Nanobody variants against a glutaredoxin domain-containing protein

Target, a glutaredoxin domain-containing protein: MTNVATVYSTTTCPYCTMMKNYLTEQNIEFEEVLLTTEEEKKKLVEETGQMGVPQTKLNGKWILGFNPEAVQEALKG

Starting nanobody, numbered sequentially along the chain: QLQLVESGGGLVQAGGSMRLSCAASRNIINAGMGWHRQAPGKQRELVAKIVAEDITYADSVKGRFTISRDNTKNTVYLQMNSLKVEDTAVYYCAARDFFFEKDYWGQGTQVTVSS

Computed backbone of the complex, before any changes:
């Protein structure tokens, strides 16, 4: 029933704000991980192979950027 | 890390049109993109910027210039119509990387509008 996303973001990222707003509008619960150090950013790149924010993990899938279509696909499971 | 290369500048008559391109060396989908310009002896000024769905134009270019982006080609465009001599400047592409929280600039392309 409950879909819980994890949104990786930085402090001044407008696309991250858009993703969080979208998830709220879709009634998708999420946690935010704010990347504040270079080490944290490095770890994310090692995991996903992608440089950028937001990066959202939902139902075992990684979503790069603000991408409502990818969110809806991840909900289908 | 991010390299920006402008193209499309040159000489054009007043009233004419010109399209500038800015090629980025990597994915710009999560970046803020913009164009600035600097006329001789003047400070660099914002011309247009696009961040997600938000587009901002300098008052001096509203209605004449249009910024757009093609994320699949990592390219940002500036369509300049109804050009005036006052638009003569070096035009710079700029990017804001929100992951590394850094600004990047191209080397610029000269636009010269003759009367």
């Amino acid at each position: 029933m409950t879909n819980v996303a994890t949104v990786y973001s930085t402090t001044t990222c407008p696309y991250c704000t858009m993703m969080k707003n979208y998830l709220t509008e879709q009634n998708i619960e999420f946690e935010e991980v704010l990347l504040t150090t270079e080490e944290e950013k490095k770890k994310l790149v090692e995991e996903t192979g992608q440089m950028g924010v937001p990066q959202t993990k939902l139902n075992g899938k990684w979503i790069l950027g603000f991408n409502p279509e990818a969110v809806q696909e991840a909900l289908k499971g | 890390q991010l390299q920006l290369v402008e193209s499309g500048g040159g000489l054009v008559q007043a009233g004419g049109s010109m399209r500038l391109s800015c090629a980025a060396s990597r994915n710009i989908i999560n970046a803020g993109m913009g164009w600035h310009r600097q006329a001789p002896g003047k400070q660099r000024e914002l011309v247009a910027k696009i961040v997600a769905e938000d587009i901002t134009y300098a008052d001096s270019v509203k209605g004449r210039f249009t910024i757009s982006r093609d994320n699949t080609k990592n390219t940002v465009y500036l369509q300049m119509n109804s050009l005036k001599v006052e638009d003569t400047a070096v035009y710079y592409c700029a990017a804001r990387d929100f992951f590394f929280e850094k600004d990047y600039w191209g080397q610029g392309t000269q636009v010269t509008v003759s009367s």

All structures and binding effects described here are computed predictions, not laboratory measurements.

The first design makes the replacement F98Y in CDR3 and is predicted to bind more tightly than the starting nanobody. Both rings lie against target C13, P14 and Y15, and the backbone keeps its hydrogen bond to target T10, so the contacts do not explain why the added hydroxyl helps. This design becomes the reference, meaning the best design so far and the one on which further replacements are made.

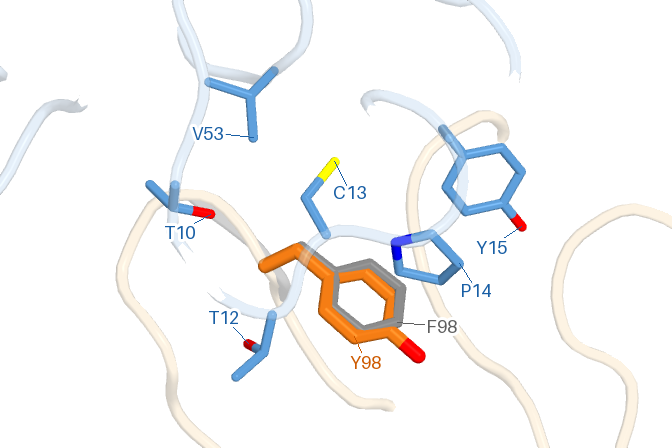
F98Y beside target T10, C13, P14 and Y15, with the old side chain in gray, the new one in orange and the target's residues in blue. Dashes in these pictures mark polar contacts in a single prediction; the text counts only contacts that most of the models share.

Pairing A52L with E53R in CDR2 gives a predicted loss. Leucine repeats what alanine does, touching target Y15 and M18 and hydrogen bonding to Y15 through its backbone. Binder position 53 reverses its charge but has no stable contact with the target in either form. The contacts offer no clear cause, and neither replacement is kept.

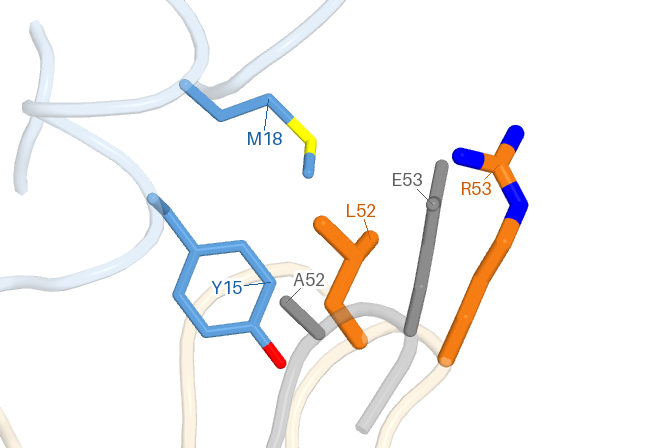
A52L and E53R with target Y15 and M18.

With F100D in CDR3, predicted binding is about the same as for the reference. Phenylalanine rests on target M51, whereas aspartate only grazes target K41; elsewhere, binder N30 gains contact with target Y15. Trading a large hydrophobic ring for a small acid at no evident cost suggests that the ring contributes little. The reference is unchanged.

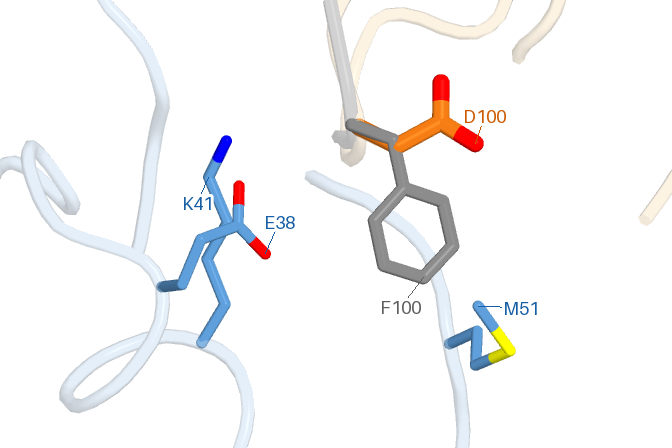
F100D with target E38, K41 and M51.

A52W in CDR2 and F99W in CDR3 together perform on a par with the reference in silico. Both tryptophans keep the old contacts, with W52 also reaching target F66 and W99 reaching target L44. Binder N30 picks up contact with target Y15 and a hydrogen bond to the backbone of target F66. There appears to be room for larger rings at both sites, but the added contact brings no net benefit, and the pair is set aside.

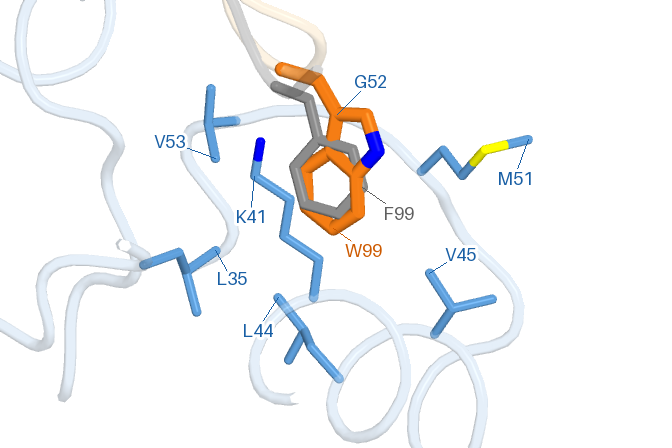
F99W among target L35, K41, L44, V45, M51 and V53.

The CDR3 replacements R96K and F100L leave expected binding essentially unchanged. Lysine keeps the positive charge but loses arginine's faint contact with target T12, while leucine takes over from phenylalanine against target M51. This again suggests that binder position 100 does not need an aromatic ring. Neither replacement is carried forward.

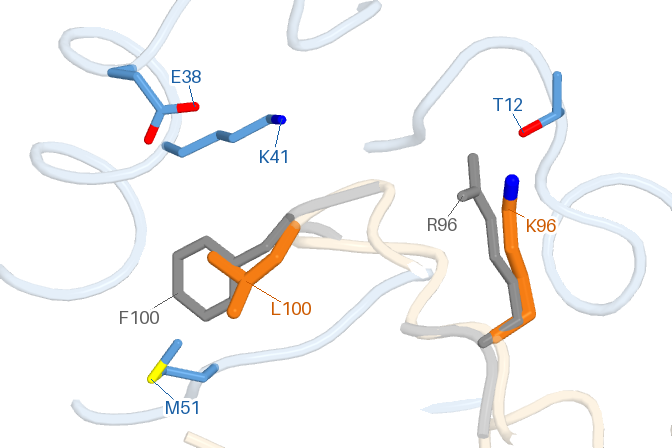
R96K and F100L with target T12, E38, K41 and M51.

A design with E101L in CDR3 is expected to be a weaker binder. Glutamate forms a salt bridge with target K41, while leucine merely brushes the target's T10, T11 and T12. The likely cost is the missing charge pair, for which a hydrophobic side chain beside a polar loop is poor compensation. The reference keeps E101.

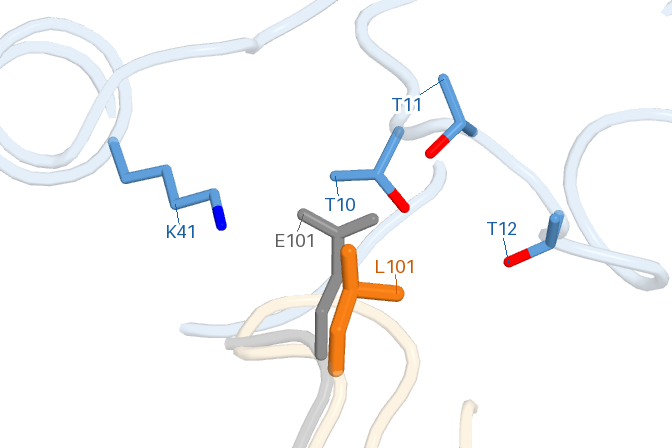
E101L with target T10, T11, T12 and K41.

Combining F100D and E101D underperforms the reference in silico. D100 gives up target M51 for a light touch on target K41, and D101 hydrogen bonds to target T12 in place of the salt bridge. Binder N27, I29 and N30 gain contacts with target Q50, L64 and V53, respectively, without making up the difference. Since F100D alone is neutral on this reference, E101D is the probable cause: aspartate has the same charge but is one methylene shorter, apparently too short to pair with K41. The design is dropped.

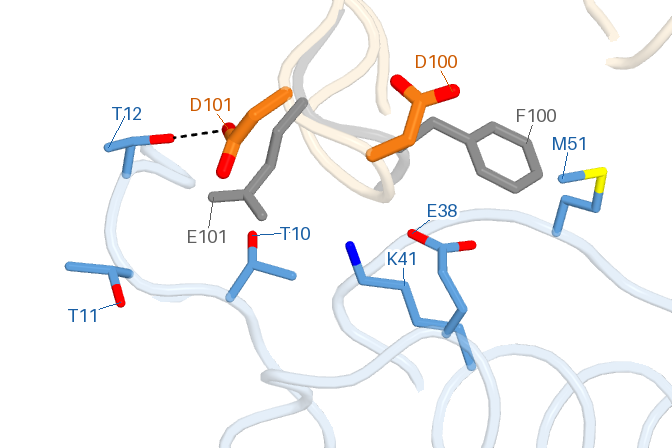
F100D and E101D with target T12, E38, K41 and M51.

F99D in CDR3 produces a large predicted loss and is not kept. Phenylalanine sits in a mostly hydrophobic pocket formed by target L35, K41, V45, M51, G52 and V53, and its backbone hydrogen bonds to K41. With aspartate, the nanobody cannot be placed reliably on the target. A small charged group would presumably leave the pocket unfilled and be costly to remove from water.

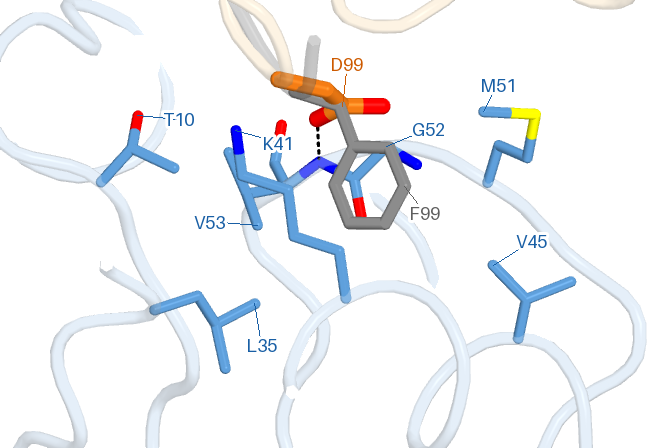
F99D with target L35, K41, V45, M51, G52 and V53.

In CDR1, I29A outperforms the reference in silico. Isoleucine and alanine both make only marginal contact with target Y15, but the neighbouring binder residue N30 now settles against that tyrosine. The benefit may therefore come from a small adjustment of the loop. This design, carrying A29 and Y98, becomes the reference.

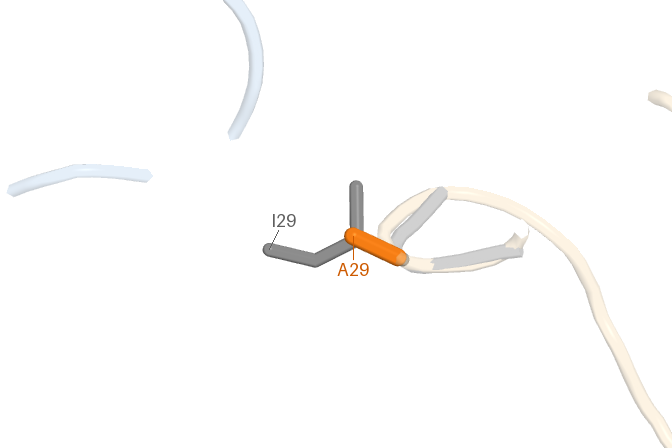
I29A, with no target residue near enough to be drawn.

A29W, at the same position, is predicted to bind about as tightly as the reference. Tryptophan spreads over target G52, V53, L64 and G65, while binder N30 leaves target Y15 for target G52. The new surface may offset the lost Y15 contact, so a small side chain is evidently not the only workable choice here. A29 stays.

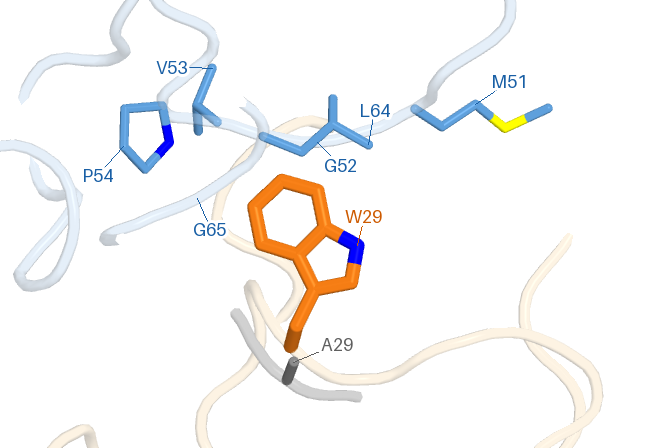
A29W with target G52, V53, L64 and G65.

R96T and Y98H together in CDR3 give a design that is expected to be a much weaker binder. In the reference, R96 skims target T12 and Y98 covers target C13, P14 and Y15; the variant has no dependable modelled arrangement to compare. The smaller, more polar histidine may cover that patch poorly, but the loss of arginine's charge could also matter. Both replacements are discarded.

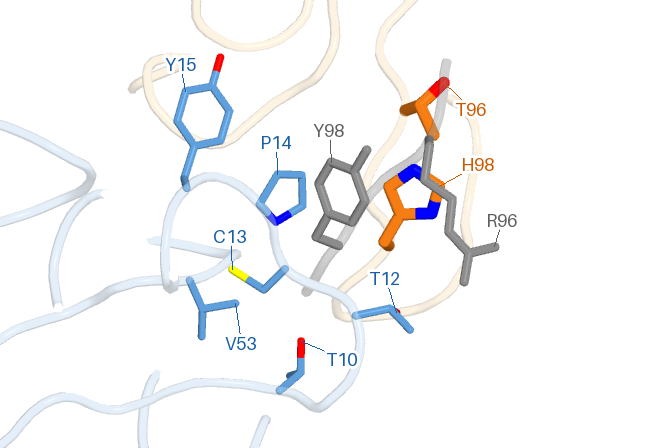
R96T and Y98H with target T10, T12, C13, P14 and Y15.

The E101T design is predicted to bind more weakly, and the reference stands. Threonine is short and uncharged, and it retains only a glancing contact with target K41 where glutamate makes a salt bridge. Polarity alone does not seem to substitute for a long acidic side chain.

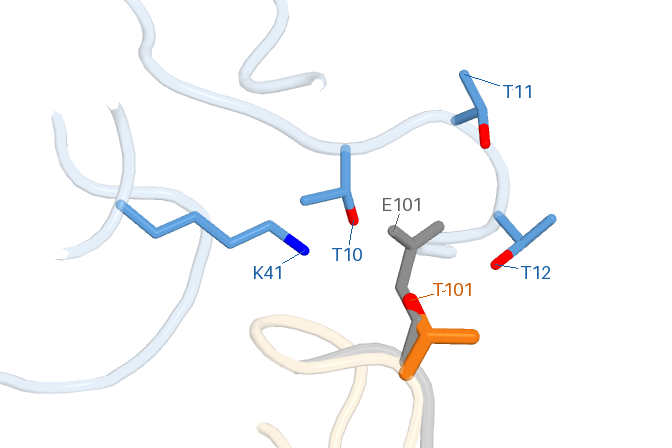
E101T with target T10, T11, T12 and K41.

R96Q with F99Y underperforms by a wide margin in silico. Glutamine loses the positive charge and the slight contact with target T12. Y99 adds a hydrogen bond to the backbone of target K41 but no longer touches target L35 or V45. Its hydroxyl may keep the ring from seating against these hydrophobic residues, as phenylalanine and tryptophan both do, although the effect of R96Q cannot be separated out. Neither is retained.

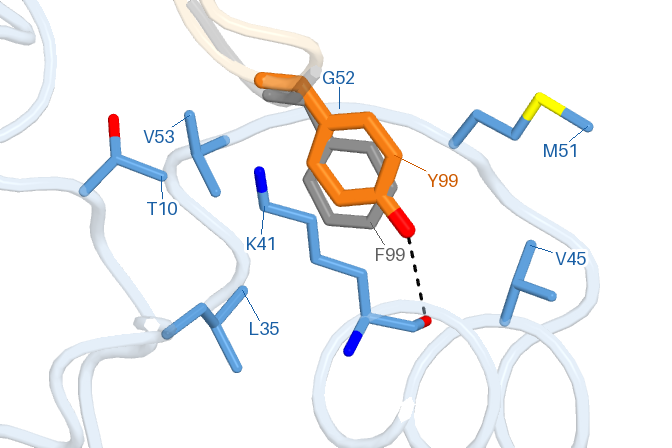
F99Y with target L35, K41, V45, M51, G52 and V53.

A31K in CDR1 combined with F100D in CDR3 yields a predicted gain. K31 keeps alanine's backbone hydrogen bond to target Y15, and D100 again exchanges contact with target M51 for a slight approach to target K41. F100D is neutral by itself on an earlier reference, which hints at a role for A31K or for the combination, but the contacts do not reveal the reason. Both replacements enter the reference.

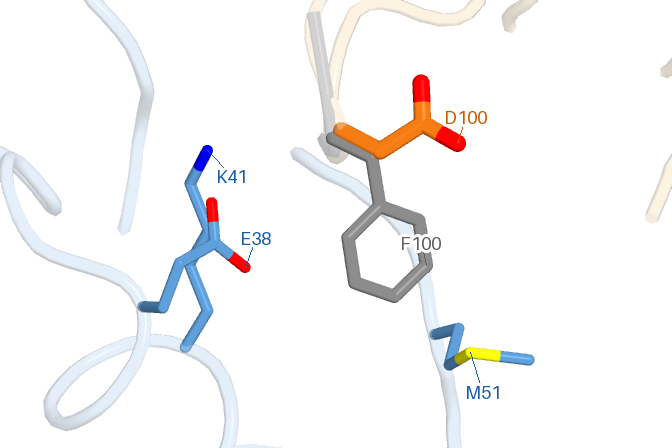
F100D beside target E38, K41 and M51.

With V51I in CDR2 and Y98S in CDR3, the nanobody is predicted to bind far more weakly. Binder V51 and Y98 both lean on target P14 and Y15 in the reference, and no trustworthy complex emerges once they are replaced. Serine's lack of a ring is a plausible cause, though isoleucine might also crowd the same patch. The reference remains as it is.

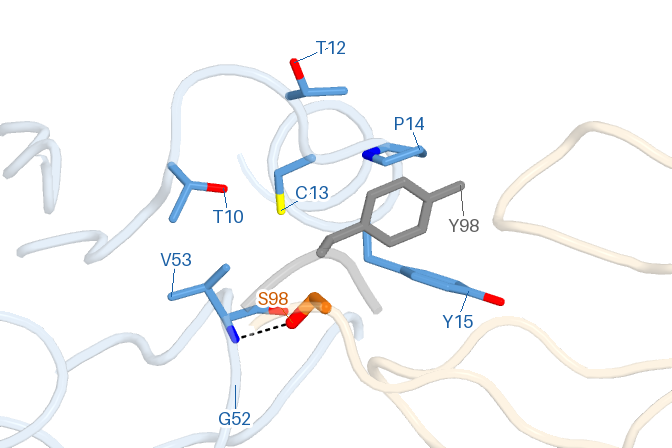
Y98S with target T10, T12, C13, P14 and Y15.

A design with N30W and K31D in CDR1 is expected to be a stronger binder. N30 touches target Y15 and G65 and hydrogen bonds to the backbone of target F66. Tryptophan gives up that bond but lies against Y15, G65 and F66, a surface whose aromatic residues plausibly suit a broad ring. D31 preserves the backbone hydrogen bond to target Y15 despite the reversed charge. The visible change is at binder position 30, but neither replacement is tested alone. The pair becomes part of the reference.

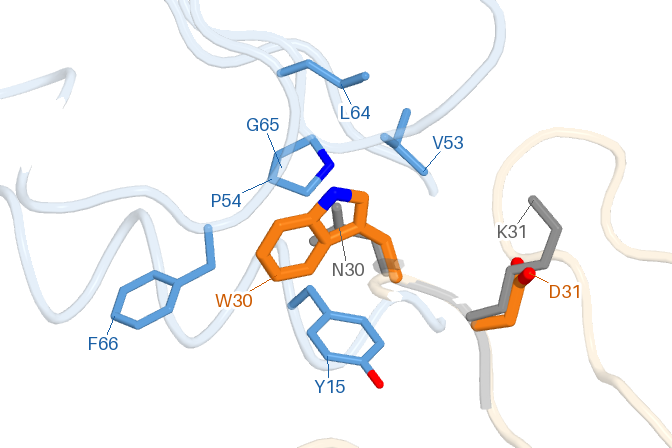
N30W and K31D with target Y15, L64, G65 and F66.

D31N in CDR1 plus Y98R in CDR3 leads to a steep predicted loss, with a modelled complex too uncertain to read contacts from. In the reference, Y98 lies along target T12, C13, P14 and Y15, while D31 bonds to target Y15 through its backbone, as alanine and lysine also do. That tolerance makes the flexible, charged arginine the likelier cause, without proving it. The design is set aside.

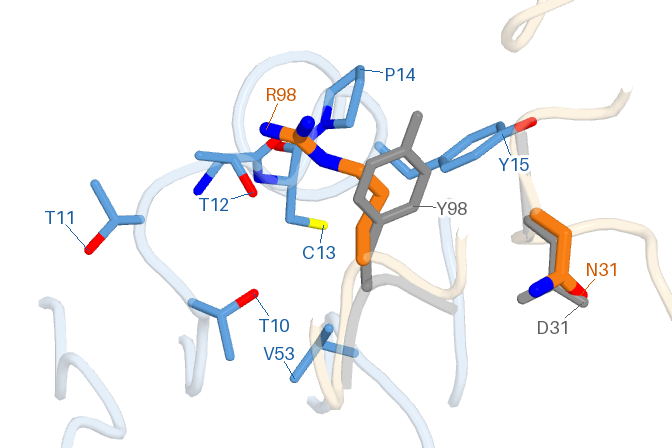
D31N and Y98R, laid onto the reference's pose, with target T10, T12, C13, P14 and Y15.

W30L in CDR1 and E101S in CDR3 jointly underperform in silico, and heavily so. They remove the ring that meets target Y15, G65 and F66, along with the glutamate that touches target T10 and pairs with target K41. The variant's position on the target is unresolved, and either removal could contribute. The reference keeps W30 and E101.

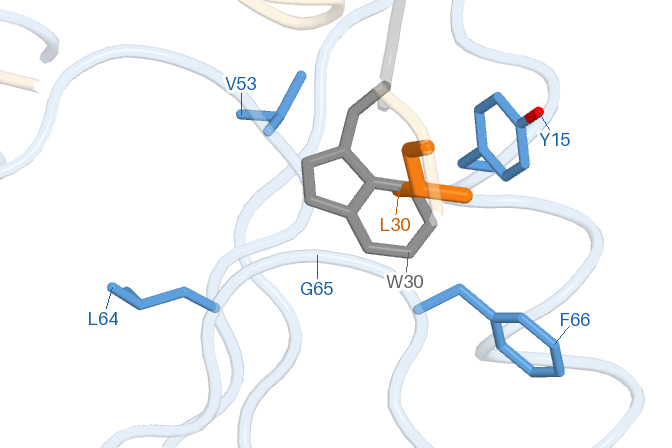
W30L with target Y15, V53, L64, G65 and F66.

E101L, now made on the current reference, is predicted to bind much more weakly and is not kept. Leucine maintains the contact with target T10 but cannot form the salt bridge with target K41. This points to the charge pair as glutamate's main contribution, one that the gains elsewhere have not made dispensable.

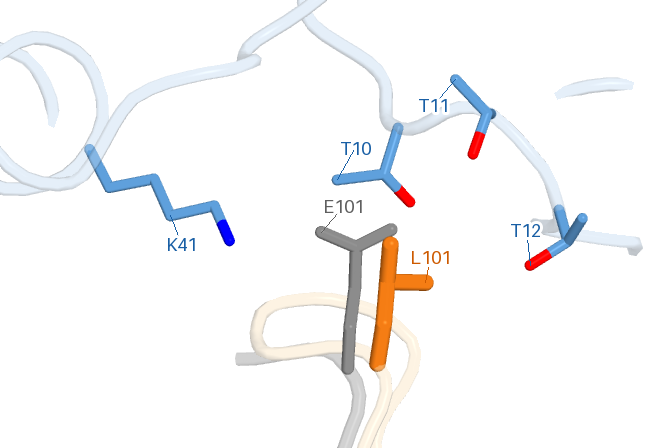
E101L beside target T10, T11, T12 and K41.

The best design overall is the reference established by N30W and K31D. It differs from the starting nanobody by I29A, N30W, A31D, F98Y and F100D, has a confidently modelled interface, and is expected to be a far stronger binder.

Its sequence: QLQLVESGGGLVQAGGSMRLSCAASRNIAWDGMGWHRQAPGKQRELVAKIVAEDITYADSVKGRFTISRDNTKNTVYLQMNSLKVEDTAVYYCAARDYFDEKDYWGQGTQVTVSS

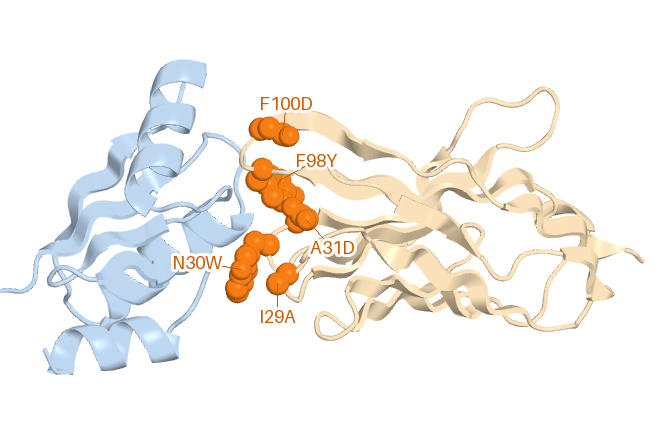
The whole final complex, with the target in pale blue, the nanobody in pale orange and the side chains that differ from the start as orange spheres.

For this target, the predictions favor an interface carried by binder positions 98, 99 and 101 in CDR3. Position 98 does best with tyrosine over target C13, P14 and Y15, ahead of phenylalanine. Position 99 suits a hydrophobic aromatic ring in the pocket around target L35, V45 and M51, with phenylalanine sufficient and tryptophan apparently tolerated. Position 101 calls for glutamate, which has both the charge and the reach to pair with target K41.

Around target Y15, the favored binder has W30, V51 and A52 in close contact, with hydrogen bonds from framework R69 and the backbones of residues 31 and 52. Alanine is preferred to isoleucine at binder position 29, while positions 31 and 100 accept quite different side chains. The predictions argue against aspartate at 99 and against shortening or neutralizing E101. On the evidence of paired replacements only, they also disfavor histidine, serine or arginine at 98, tyrosine at 99, an uncharged residue at 96, and A52L with E53R. Extra contact from a larger side chain does not by itself ensure a predicted gain.